Researcher: The target is a PTS EIIA type-2 domain-containing protein: MLLSSVLSPTSILLPIKSEERDSVIRELLEVMQFDSEEISREKIYSAILEREAVSSTGIGEGVAIPHAKCDIQEEMVIAFGITEKPVDFHAMDGKPVRIVFLLLSRKNAAGPHIRMLANIARLMRNDRFAKKILLCKTRGEVLHLITEEESEETK

The starting nanobody, numbered sequentially along its chain, is: QVQLQESGGGLVQAGGSLRLSCAASGRFAYLAVMGWFRQAPGKEREFVTAISRSGGSTNYADSVKGRFTISRDNAKNTAYLQMNSLKPEDTAVYYCAGSLFHYPLTEENVQYWGQGTQVTVSS

This is the structural model for those sequences.
């Protein structure tokens, strides 16, 4: 499953204005589009923070991927943003974060959930791509860059 | 790229001990979970043990509980496997394994594998 096929333009936030980890996560959650008939957004927010407290999702090199499995109807929903200022995510390499993906998955979608996390990490491993994405000024530029990078990986 | 480099394998008599090390290096080398799998001749690779970065979550296969101890040194990005009371059935290639994400370590969600180190336990 491609990141570009799941990420909606309406769930891209440029910039994320919040300056603290928990507020960054809340700001991203607010722009995500999903149907949660049996769970409130506040419960989802709490689940993300509980997961973050187990182990930082700041994977290094300025990237964080906060995530949770929760009671949503969609298999998976993703929001993306670039913070205005570097944010402390307690990342494992000690570096502040500017690139943030928020991933929500249905509780019974464990396989797709883990595979998407690995796919995002794989894309961010390309230092040139990570630098280019920081320069994007529009949602369209972000989607184009992600689509282009995923296309080149399949060649 | 994360590279996982194992060391410490070798030949040991039954009842003996070995200590394996696995050093992680490279881009995104700060793994949330590190662990070990092993593959004996003619068998499928199997889970041995895993440890979280905090050390608060450890898990062991039933066949090694009480004999093997996993630890890690996060400053060195290194995991250690202390193997005591070794048995001939522990003979296998031992593979270091790792993931950037804090989930139970399975064949399907391991992101990085070491090249493997041979452990041979003689009678």

Modeller: All structures and binding changes here are computed predictions, not measurements.

Researcher: The first trial mutates the binder with F28W+R53Y+N109L+Y112Q. In CDR1, F28 touches target I59, G60, E61, M124 and R125. CDR2's R53 meets target M92, while in CDR3, N109 meets target I114 and Y112 has no steady partner. Would this make a poorer binder?

Modeller: No, a better one is predicted, and it becomes the running best. W28 adds target V63, while Y53 and L109 keep the same partners. Q112 and the binder's Q111 backbone hydrogen-bond to target R125, though binder R27 loses its bonds to the target backbone. No mutation can be credited individually.

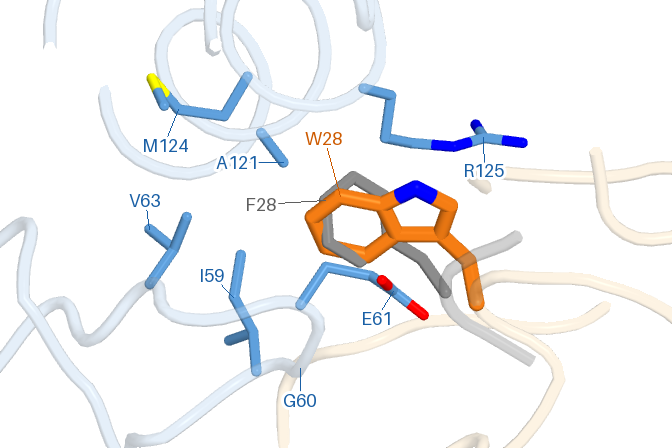
F28W near target I59, V63 and R125, with the old side chain gray, the new orange and target residues blue. Only one of the repeated predictions is pictured each time, with dashes for its possible hydrogen bonds; the text counts only contacts that most of the models share.

Researcher: Would W28Y+F101T compromise the hold? W28 occupies that patch around target I59, and CDR3's F101 rests against target I59, I65, L117 and A121.

Modeller: Yes, severely, by prediction. No reliable bound arrangement emerges. Small, polar threonine probably covers F101's hydrophobic site poorly, though W28Y may contribute.

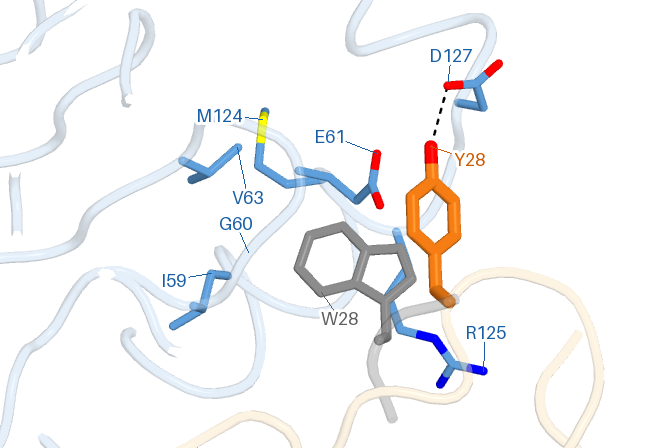
W28Y beside target I59, E61 and M124.

Researcher: Characterise R27H+A32Y+H102W+Q111E. In CDR1, R27 forms salt bridges with target E61 and D127, and A32 grazes target M92. In CDR3, H102 touches target S55, and Q111 target A121 and R125.

Modeller: Strongly unfavourable in the model, with no dependable placement. Losing arginine's charge beside the acidic residues is one plausible cause.

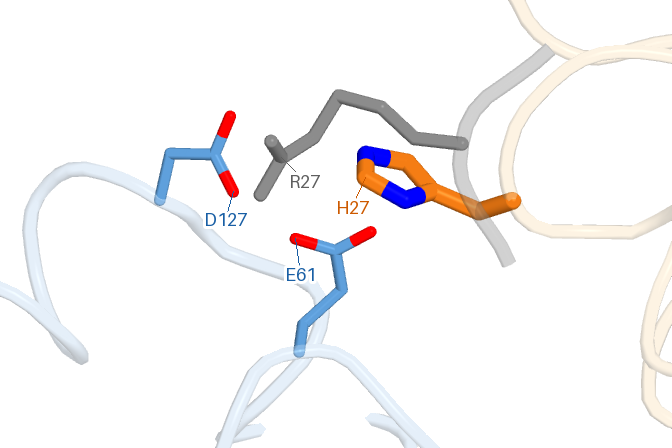
R27H overlaid on the earlier pose, near target E61 and D127.

Researcher: Is W28T+S99L+L109N+Q112Y an upgrade? It replaces the ring beside target I59, changes CDR3's S99, which lacks steady contact, and reverts the residues touching target I114 and R125.

Modeller: No, it's a large predicted downgrade, and the contacts are uncertain. Removing the aromatic ring may leave its patch uncovered, but that effect isn't isolated.

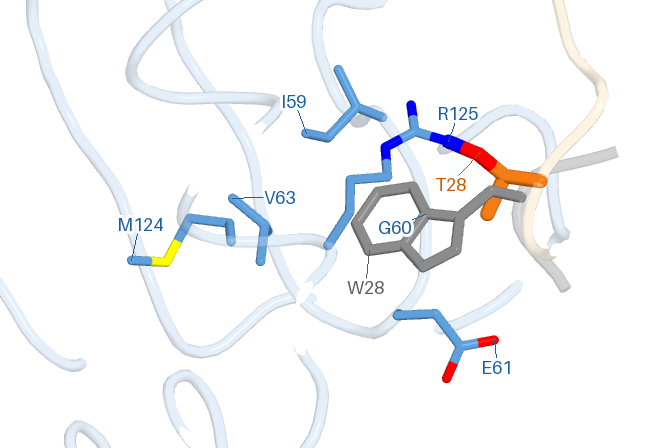
W28T beside target I59, V63 and M124.

Researcher: I'm tempted to drop A32M+Y53D+L100M+Y103A. A32 and Y53 lie by target M92. In CDR3, L100 touches target I59, while Y103 hydrogen-bonds to target H67 and H113 and touches I114 and L117. Would I miss a better binder?

Modeller: No, drop it; predicted binding falls steeply, with no clear docking. Alanine offers neither Y103's ring nor its hydroxyl, which may account for part of the loss.

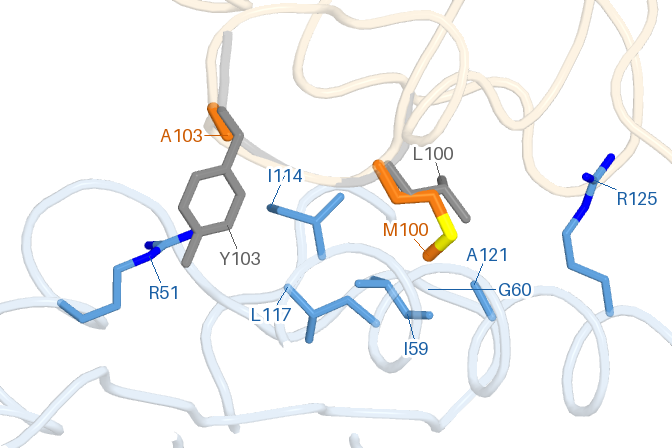
L100M+Y103A overlaid on the earlier pose, near target I59, I114 and L117.

Researcher: Suppose R27Y alone replaces the arginine bridging target E61 and D127. Is the binder poorer?

Modeller: Yes, far poorer in the prediction, which cannot place it reliably. Neutral tyrosine cannot form salt bridges, so the positive charge probably matters here.

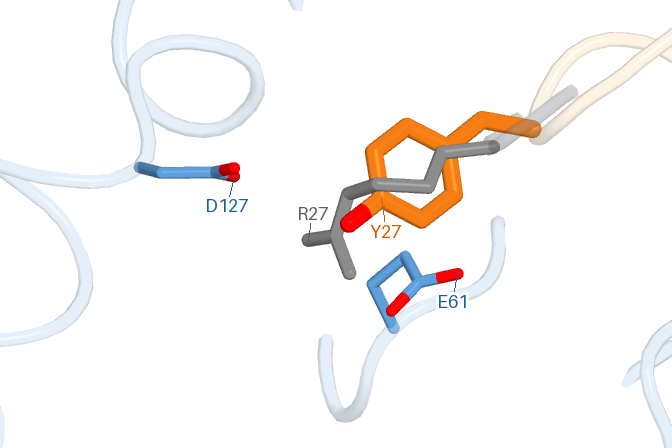
R27Y overlaid on the earlier pose, near target E61 and D127.

Researcher: Would Y30D+F101A+E108R+Q111M loosen the hold? CDR1's Y30 touches target M92 and D93, F101 fills its hydrophobic site, CDR3's E108 meets target I114, and Q111 target A121 and R125.

Modeller: Yes, a much weaker hold is expected, without a trustworthy structure. Losing F101's ring is a suspect, as is putting aspartate near target D93.

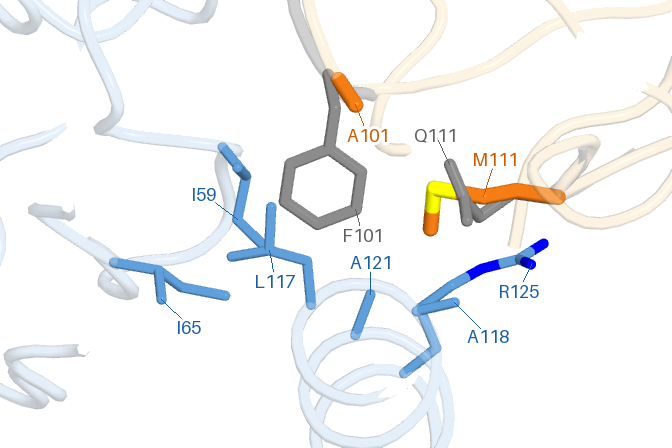
F101A+Q111M overlaid on the earlier pose, near target I65, A121 and R125.

Researcher: Characterise Y30F+Y103R. Y30 lies against target M92 and D93, and Y103 bonds to target H67 and H113.

Modeller: Very unfavourable: computed binding suffers and the pose is unresolved. Flexible, charged arginine may substitute poorly for a ring beside target I114 and L117, although Y30F could share the blame.

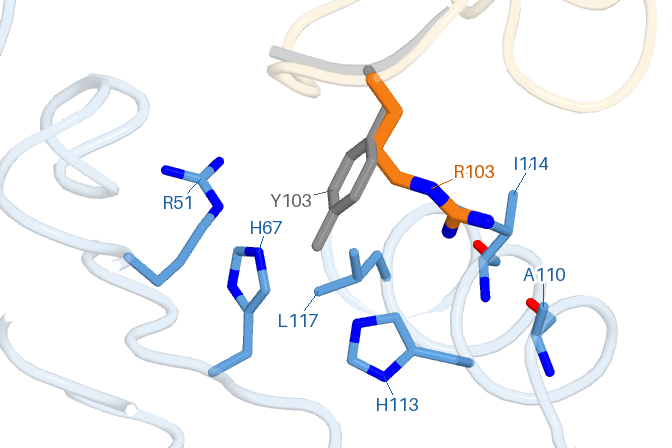
Y103R overlaid on the earlier pose, near target H67, H113 and I114.

Researcher: Is F101Y an upgrade? It adds a hydroxyl to the ring among target I59, I65, L117 and A121.

Modeller: No, it's a major predicted downgrade, yielding no convincing complex. This nonpolar site probably lacks room or a bonding partner for the hydroxyl.

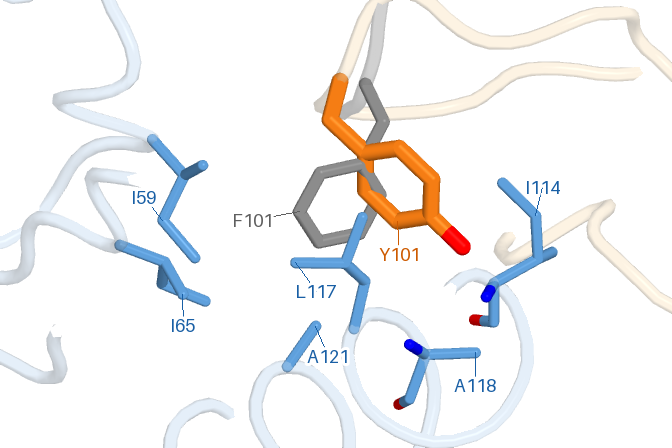
F101Y overlaid on the earlier pose, near target I59, I65 and L117.

Researcher: R27E+F101I changes the arginine paired with target E61 and D127, plus that same ring. Would skipping it mean missing a better binder?

Modeller: No, modelled binding declines sharply, and no placement is credible. Glutamate probably repels those acids, and isoleucine may fit differently from a flat ring.

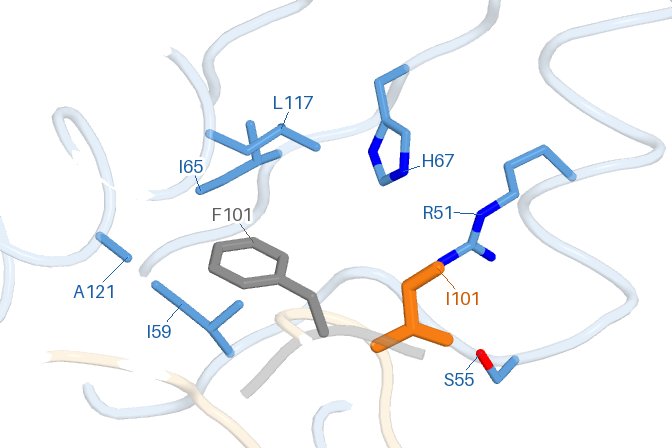
F101I among target I59, I65, L117 and A121.

Researcher: Suppose Q112R replaces the glutamine that hydrogen-bonds to target R125. Is the binder poorer?

Modeller: Yes, it is predicted to be poorer. The hydrogen bond disappears, R112 sits close to target R125, and binder Q111 no longer nestles against that residue. Repulsion between the positive charges is the likely reason.

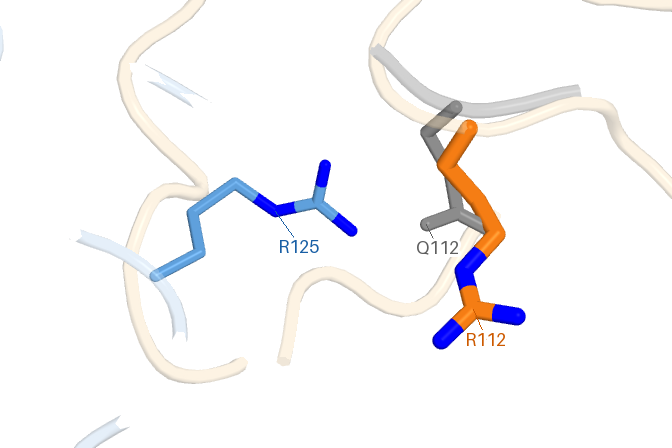
Q112R beside target R125.

Researcher: Would Y30H+Q111L compromise the hold? Y30 touches target M92 and D93. Q111 touches target A121 and R125, bonding to the latter through its own backbone.

Modeller: Unlikely; the predicted hold tightens, making this the running best. H30 keeps the same partners, and L111 retains the backbone bond while adding target R122. The binder's E108 backbone also bonds to R122, though Y103 loses target L117. Leucine may suit the nonpolar stems of the target's arginines, but either mutation could be responsible.

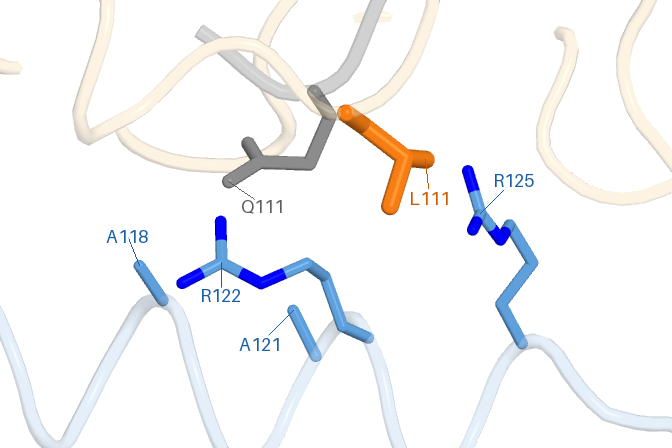
Q111L beside target A121, R122 and R125.

Researcher: Characterise the reversion W28F. The tryptophan touches target I59, G60, E61, V63, M124 and R125.

Modeller: Favourable: predicted binding improves, and this becomes the running best. F28 gives up target V63 but bonds through its backbone to E61. Binder R27 regains contact with target R125 and its bond to the M124 backbone. The smaller ring may let CDR1 settle better, suggesting that the first trial's gain comes from its other mutations.

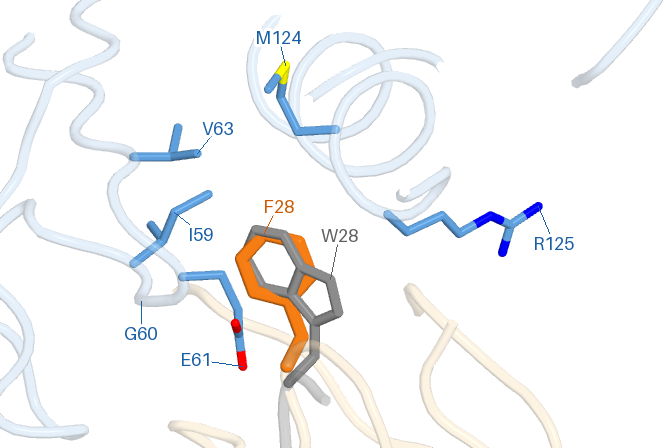
W28F beside target E61, V63 and M124.

Researcher: Is F28K+A32V+L100W+H102Q an upgrade? F28 and L100 share target I59, A32 brushes target M92, and H102 touches target S55 and M92.

Modeller: No, it's a steep computed downgrade with an uncertain binding mode. Lysine may cover F28's patch poorly, and tryptophan may crowd target I59.

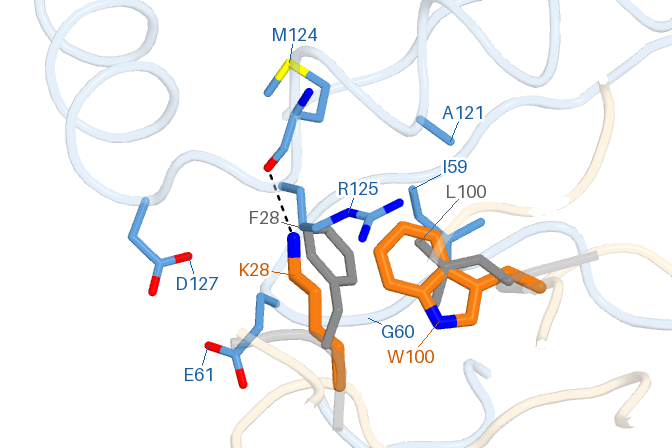
F28K+L100W near target I59, E61 and R125.

Researcher: I'm tempted to drop F101A+H102Y, which changes the ring in the hydrophobic site and the histidine by target S55 and M92. Would I miss anything?

Modeller: No, expected binding is far weaker, with no well-defined complex. An emptied hydrophobic site would fit the earlier results, though H102Y is not tested alone.

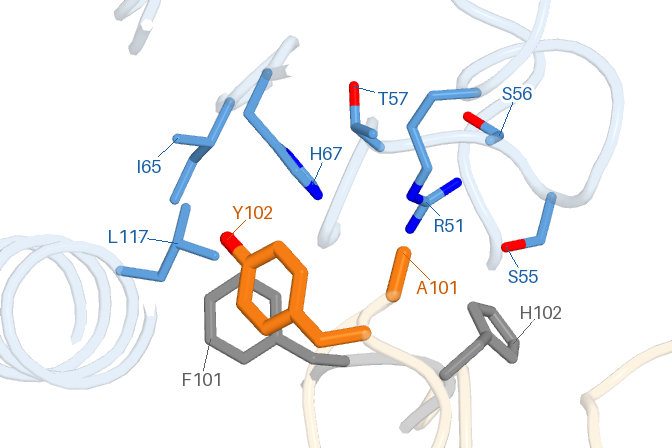
F101A+H102Y near target S55, I65 and L117.

Researcher: Suppose F101L+V110S were present. F101 touches target I59, I65, L117 and A121, and CDR3's V110 bonds through its backbone to target R122. Is the binder poorer?

Modeller: Yes, much poorer by prediction. L101 keeps target I59 and L117 but trades I65 and A121 for T57 and H67. S110 leaves target R122, touching A118 and bonding to R125. Binder Y103 gains contacts, while F28 loses its bond to target E61. Leucine may fill the site less well, though serine could also unsettle the loop.

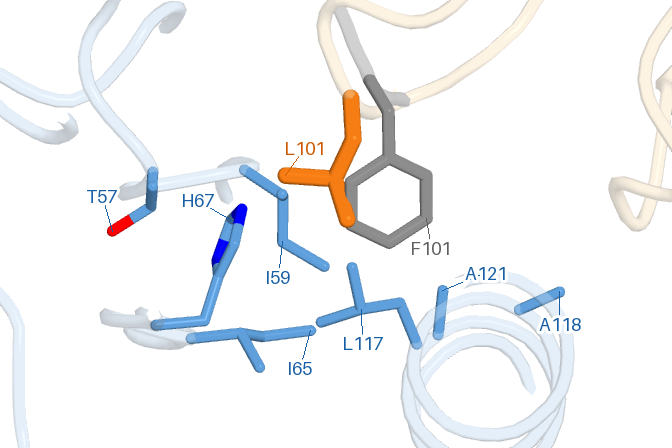
F101L among target T57, I59, H67 and L117.

Researcher: Which design is best overall?

Modeller: The one carrying Y30H+R53Y+N109L+Q111L+Y112Q, predicted to bind far better than the start, with a confidently modelled interface: QVQLQESGGGLVQAGGSLRLSCAASGRFAHLAVMGWFRQAPGKEREFVTAISYSGGSTNYADSVKGRFTISRDNAKNTAYLQMNSLKPEDTAVYYCAGSLFHYPLTEELVLQWGQGTQVTVSS

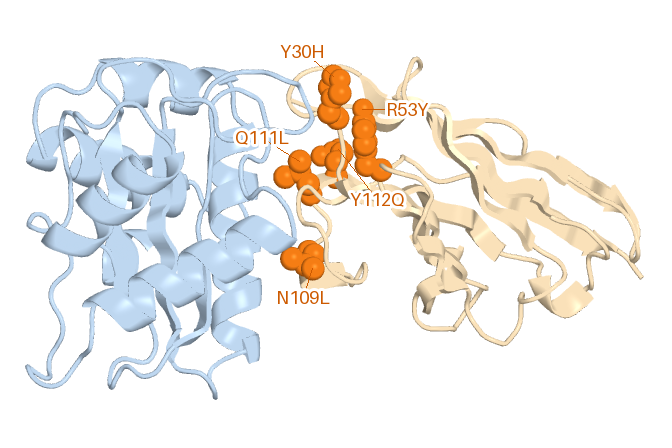
The final complex, with the target pale blue, the binder pale orange and side chains differing from the start as orange spheres.

Researcher: What does this target want from a binder?

Modeller: The predictions favour arginine at binder position 27, against target E61 and D127, and phenylalanine at both 28 and 101, sharing target I59. At 112 they prefer neutral glutamine, hydrogen-bonded to target R125. Single mutations support each of these choices.

Less certainly, since the evidence comes from combined mutations, they favour tyrosine at 103 for bonding to target H67, rings at 30 and 53 by target D93 and M92, and leucines at 100, 109 and 111 against target I59, I114 and A121 respectively.

Avoid removing the positive charge at 27, adding one at 112, or giving up the ring at 28. Keep F101 intact: every variant that changes it fares far worse in the predictions, even when the only difference is a hydroxyl.